# Substitutions in a minibinder against alkyl hydroperoxide reductase C

The starting design was a 76-residue minibinder that laid two helices against a largely loop-built surface of bacterial alkyl hydroperoxide reductase C.

Target sequence: MLKVGQKFQYPKVKVYWQGEIKELNLEDYKGKWLVLVSHPAAFTSVCQEELTELSKLYQEFTKLGAEIMSLSTDSVYTLKSWKESTNELKNIQFPMISDSTHNLTCLLGTYDENTGLTRRGTVIINPEGIVTYISVNDYLVGRNTNEILRTLQACKFVYENPGKACPPNWNPQLINT

Starting binder: GRRRYDPNMTPVELDLFRLEAQLRLPAQFMRAFGRTPEERARDRAFMRAAAEQFYRDHGPGARRDAERLLRRYARQ

Predicted complex (target, then binder):
Amino acid sequence: MLKVGQKFQYPKVKVYWQGEIKELNLEDYKGKWLVLVSHPAAFTSVCQEELTELSKLYQEFTKLGAEIMSLSTDSVYTLKSWKESTNELKNIQFPMISDSTHNLTCLLGTYDENTGLTRRGTVIINPEGIVTYISVNDYLVGRNTNEILRTLQACKFVYENPGKACPPNWNPQLINT
Amino acid sequence: GRRRYDPNMTPVELDLFRLEAQLRLPAQFMRAFGRTPEERARDRAFMRAAAEQFYRDHGPGARRDAERLLRRYARQ
């Protein structure tokens, strides 16, 4: 099970992305921040709302030098059907990872053997492949997507400013030094 | 009891196990929290869409299992 401070071993993953079912080698994302957002299942209301809100923030993640990816144990065909059949999801620009083998969700510690689904995990990995943040919400506890962005900004600030810390309730709009 | 995880499940069996959990969680909340008729209708529509996708993924032999889960968890 992955822990903060450990090196993330970048796997190959199957995704639905840019209208295609394809395989990505996540090692190609070294040098960028990587934000993995696991969610229980396609065709559920909380998951749809979370991914819709993350899609609205996509450009903010890109501006920070980050790639965000969603992750569930759905088949890649289920993810494609879900995105294409749901108006709120049609504008998603990030890869949607299909972890039907549960290997990645097990590595992240978000997989639930009692359901075969993943809980709501948020994992931030820095450009050197080190995990800087892990949170896990239970199934019906939707995440604050603006907090995911703020947390990334805080991780990035600390990474870029050795010896400095973000105080509690750090707000990137007021202080970036 | 509920069906338990078995590491020797086939991919179809694992997906059926997942589908049951996917339907069960919101059904428990519909009963416990007094959802509005509109919210219940939306949840049932999601449940039907998930079951239909399972049926498309695994073919006509899987239809009976998906329909059984819908009857169990999507009842009013």

On the binder's first helix, F17, R18 and A21 covered the target's N114–L117 loop, with R18 hydrogen bonding to the target backbone at T73, S100 and G116. Further along, Q22 bonded to the backbone of target A42, while L25 and F29 rested on target Y139 and L140. On the second helix, F46, A49 and A50 gathered around target F43, and Q53 and D57 reached target S75, T78 and S81.

All structures and outcomes here were computed, and none was measured at the bench. Each candidate was made from, and compared with, the best design so far, called the parent.

## A21G/R42E

Binder A21 sat against target T115 and L117, while R42 only grazed target S45. Of the two designs, the parent was the better predicted binder, and it stayed.

The candidate could not be placed on the target with confidence. Glycine removes a packing methyl and tends to loosen a helix, but the charge reversal at 42 could also have been responsible.

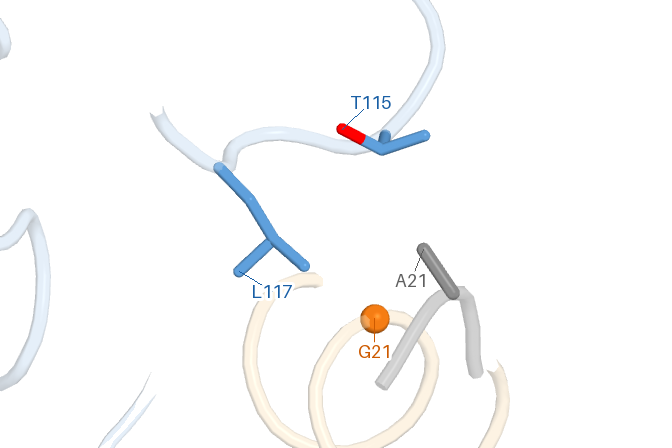
A21G beside target T115 and L117, with the old side chain in gray, the new one in orange and target residues in blue. Each close-up shows one of several predicted models, with close polar atoms joined by dashes; the text counts only contacts that most of the models share.

## P26L

P26, in the binder's first helix, had no consistent contact with the target. The complex bearing P26L was predicted to be tighter, and this candidate became the parent.

The leucine packed against target T44. Elsewhere, binder L25 reached target P40 and binder R35 bonded to target S45. Leucine probably helped both by adding nonpolar surface and by restoring the backbone NH that proline denies a helix.

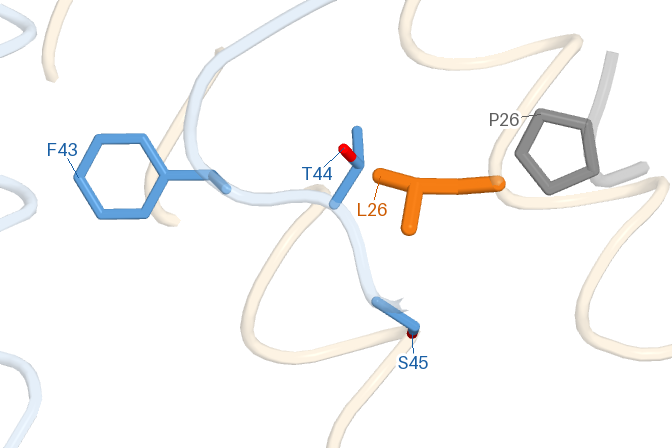
P26L near target F43, T44 and S45.

## A21S

Binder A21 lay on target T115 and L117. With serine there, the binder was expected to hold the target more tightly, and A21S was carried forward.

S21 kept both contacts and added a hydrogen bond to the T115 backbone. Binder Y5 also gained a bond to target H102, while binder D43 lost one to target S45. A small hydroxyl plausibly suits this spot by reaching the loop backbone without crowding it.

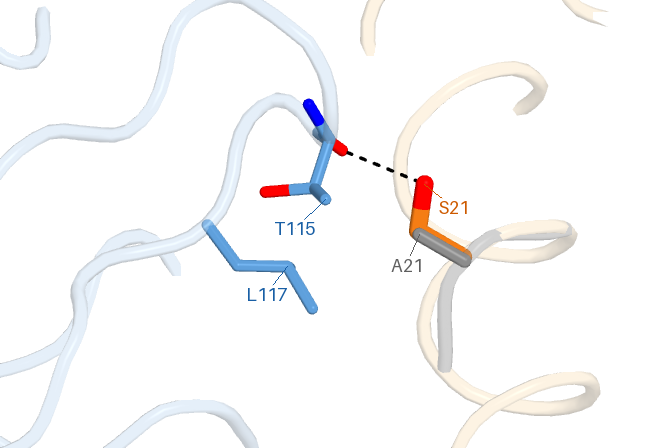
A21S against target T115 and L117.

## F29N

The binder's F29 leaned on target V46 and L140. With asparagine in its place, predicted binding strength held about level, and the parent was retained.

N29 exchanged that packing for a hydrogen bond to target S45, and binder Y5 lost its bond to target H102. The ring was apparently dispensable when a polar contact replaced it.

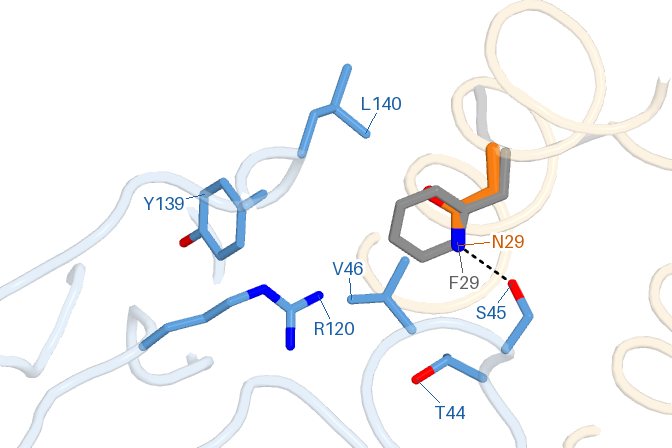
F29N among target T44, S45, V46 and L140.

## F29E/D57L

Binder F29 still touched target V46 and L140, and D57 hydrogen bonded to target S75. This candidate was the better predicted binder of the two, so both substitutions entered the parent.

E29 packed along target T44, S45 and V46 and bonded to the backbone of the latter two, while L57 found no stable partner. S45 and V46 begin a target helix, where free backbone NH groups welcome a carboxylate. That is an attractive explanation, although neither substitution was tried alone.

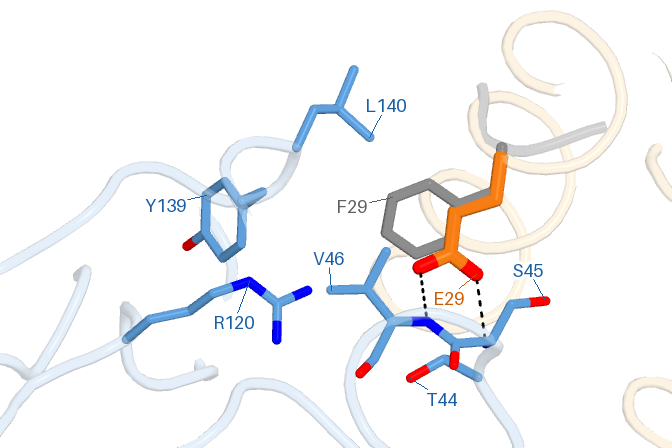
F29E beside target T44, S45 and V46.

## Q53A

Binder Q53 lay against target T78 and hydrogen bonded to target S81. The complex bearing Q53A was predicted to be much like the parent's, and the substitution was not kept.

Alanine still touched T78, so the lost bond to S81 seemed to be worth little.

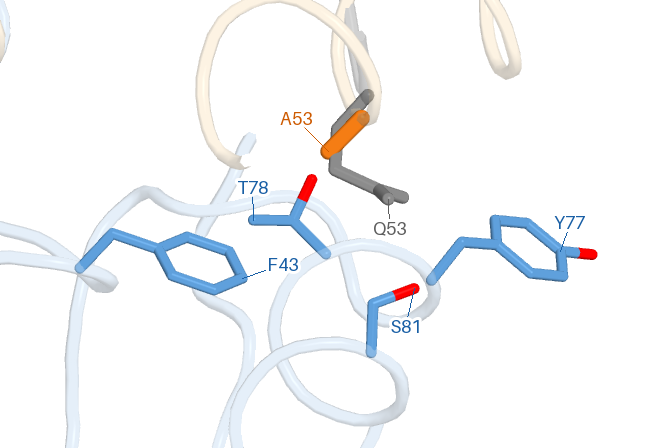
Q53A near target T78 and S81.

## S21L/F33N

Binder S21 nestled against target T115 and L117, bonding to the T115 backbone, and F33 covered target V46. The candidate was predicted to bind far more loosely and was dropped.

No reliable docking arrangement emerged. Leucine may have been too large to fit against the loop, and asparagine may have withdrawn useful nonpolar cover from V46. Their effects could not be separated.

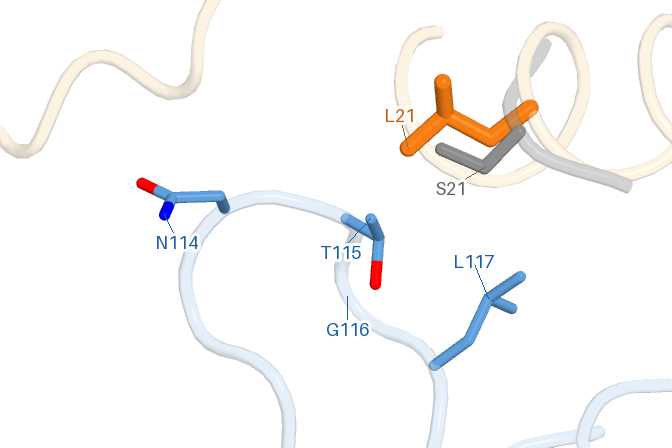
S21L at the target loop formed by N114, T115, G116 and L117.

## L25F/R35E

Binder L25 touched target P40 and Y139, and R35 bonded to target S45. Predicted binding weakened with this pair, and the parent stood.

F25 kept its partners and added target T44 and L140, whereas E35 lost hold of S45. Binder R42 and R56 picked up contacts, but Y5 lost its packing on target H102 and backbone bond to target E113, and E29 its packing on target V46. The larger ring may have shifted the binder, or an acid at 35 may have been unwelcome near target E49.

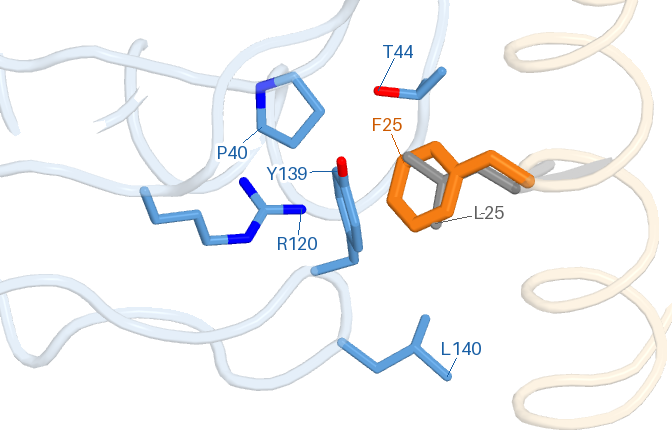
L25F among target P40, T44, Y139 and L140.

## R35K

R35, in the loop between the binder's helices, hydrogen bonded to target S45. Neither design was the clearly better predicted binder, so arginine stayed.

Lysine made the same bond, suggesting that either long, basic side chain could serve.

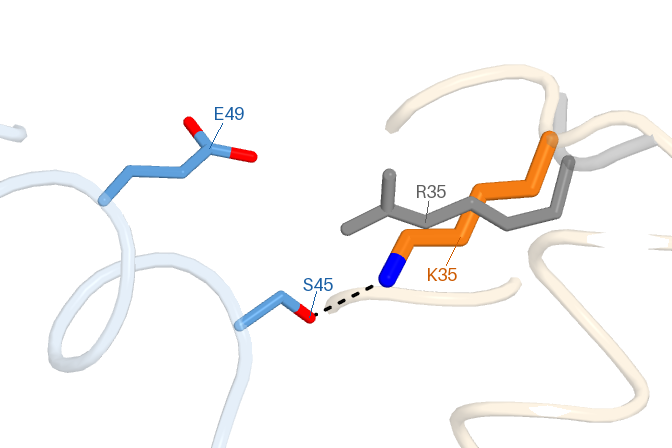
R35K near target S45 and E49.

## S21A/Q53A

Binder S21 and Q53 supplied hydrogen bonds to the target's T115 backbone and to its S81, respectively. The double alanine complex was likely no tighter or looser in the prediction, and the parent remained.

Both bonds disappeared, but the alanines still packed on target T115, L117 and T78. Binder A50 met target F43, while binder Y5 left target H102. Serine's earlier advantage did not show here, so small size may matter more at 21 than the hydroxyl.

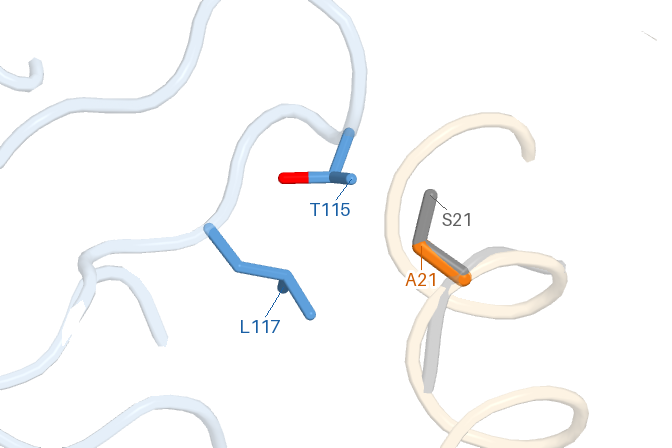
S21A against target T115 and L117.

## S21P/Q53A

Again the substitutions fell on binder S21, against target T115 and L117, and Q53, against target T78 and S81. This candidate was expected to bind more loosely and was set aside.

P21 kept the packing without the hydrogen bond, A53 only brushed target F43 and T78, and binder Y5 came away from target H102 and E113. Since Q53A was tolerated both alone and with alanine at 21, proline was the likely cause, probably by distorting the first helix.

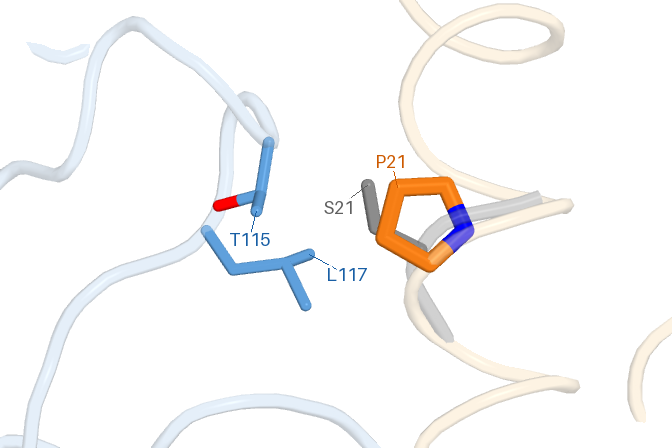
S21P beside target T115 and L117.

## R4Y/A49F

Binder R4 skimmed target E113 and N114, and A49 packed against target F43. Predicted binding strength persisted at about the parent's level, and neither substitution was adopted.

Y4 made no lasting contact, and F49 rested on target S81 instead of F43. Binder E39 and R42 engaged target S45 and F43, respectively, while Y5 lost its contacts with target H102 and its backbone bond to target E113. Gains and losses may have cancelled.

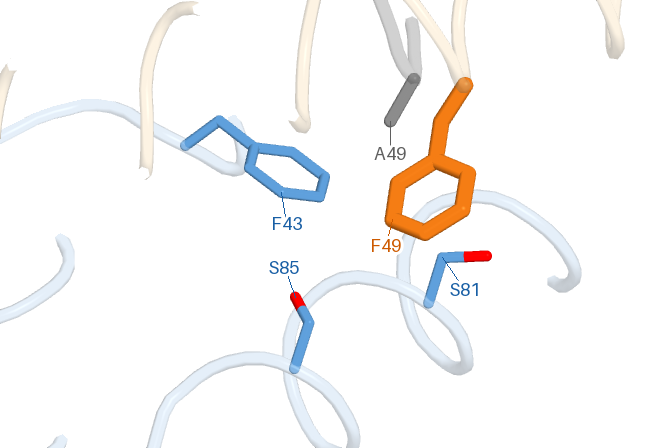
A49F near target F43, S81 and S85, with the old binder laid onto the new pose.

## E29R/D43N

Binder E29 bonded to the backbone of target S45 and V46, and D43 also had a hydrogen bond to S45 in this parent. Of the two designs, the parent was predicted to bind better, and it was kept.

R29 touched S45 and V46, bonded to S45 and formed a salt bridge with target E49, but the backbone bonds were gone. N43 scarcely reached S45, and binder Y5 again lost its hold on target H102. A cation probably suits the start of a helix less well than a carboxylate, though D43N may have contributed.

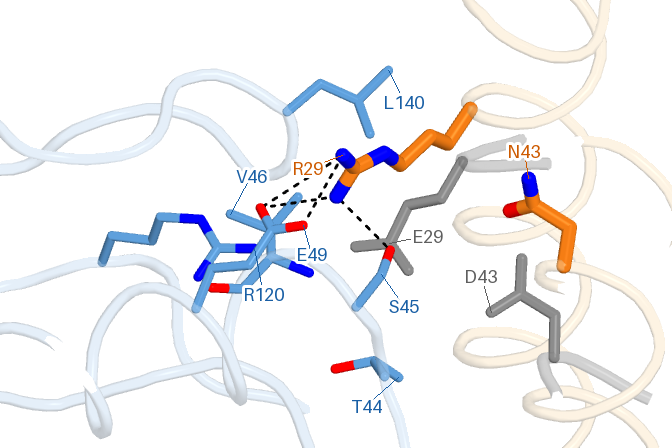
E29R and D43N near target S45, V46 and E49.

## F46M

Binder F46 packed against target F43 and Q48. The methionine complex was predicted to be about as tight as the parent's, so nothing changed hands.

M46 touched target F43 and T44. Binder A50 gained packing on F43, while R18 lost it on target T73. A flexible chain apparently covered F43 about as well as a ring.

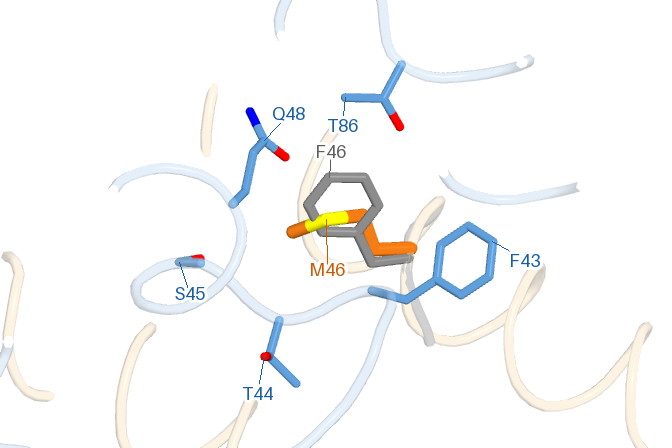
F46M among target F43, T44 and Q48.

## D43Y/F46R

Binder D43 bonded to target S45, and F46 lay on target F43 and Q48. This candidate was expected to bind more tightly and replaced the parent.

Y43 kept a bond to S45 and also packed against it. R46 lay along target F43 and S45, bonding to the F43 backbone and to Q48. These gains came despite binder Y5 leaving target H102 and E29 losing its packing on target V46. Both new side chains combine packing surface with a polar tip, which plausibly suits this mixed patch, but neither was tested alone.

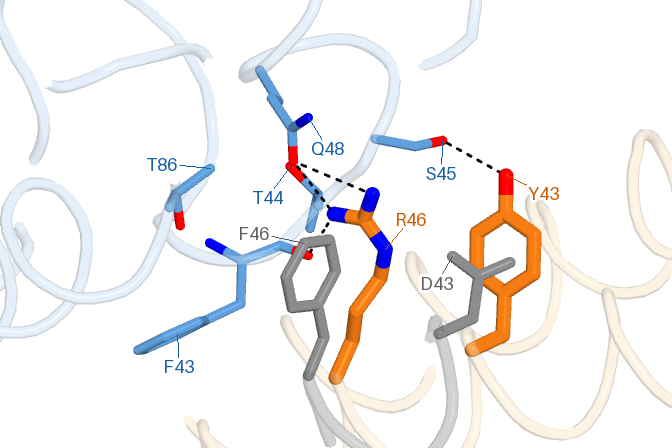
F46R and D43Y around target F43, S45 and Q48.

## The resulting design

The best design carried A21S/P26L/F29E/D43Y/F46R/D57L. It was predicted to bind far better than the start, with a confidently modelled interface in which L57 now packed on target S75 and Y77.

Final binder: GRRRYDPNMTPVELDLFRLESQLRLLAQEMRAFGRTPEERARYRARMRAAAEQFYRLHGPGARRDAERLLRRYARQ

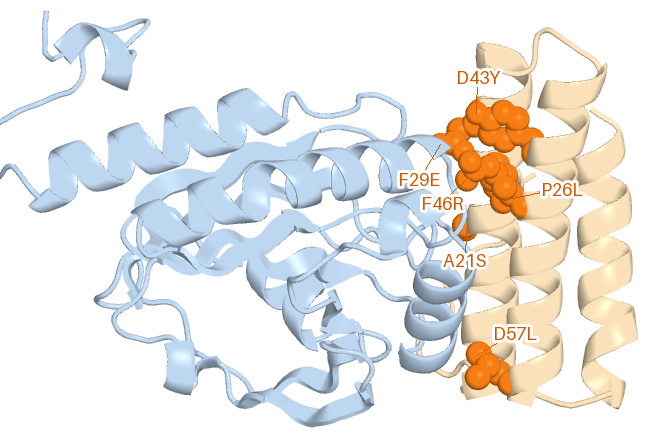
The whole final complex, with the target in pale blue, the binder in pale orange and side chains that differ from the start as orange spheres.

## What this target wants from a binder

The predictions favored side chains that pack closely while bonding to exposed target backbone. At the target's N114–L117 loop, that meant a small residue at binder position 21, serine or alanine, beside F17 and R18. Those two and Q22 stayed in the interface but were never varied.

Around target P40–Q48, the favored binder had leucines at 25 and 26, glutamate at 29 facing the start of the helix, and phenylalanine at 33 over target V46. It also had a basic residue at 35, tyrosine at 43 and arginine at 46. Much of this rested on paired substitutions, as did leucine at 57. Position 53 did not need its hydrogen bond.

The predictions argued against proline in the first helix at 21 or 26. Less certainly, since each came with a second change, they disfavored glycine or leucine at 21, phenylalanine at 25, asparagine at 33 or 43, and charge reversal at 29, 35 or 42.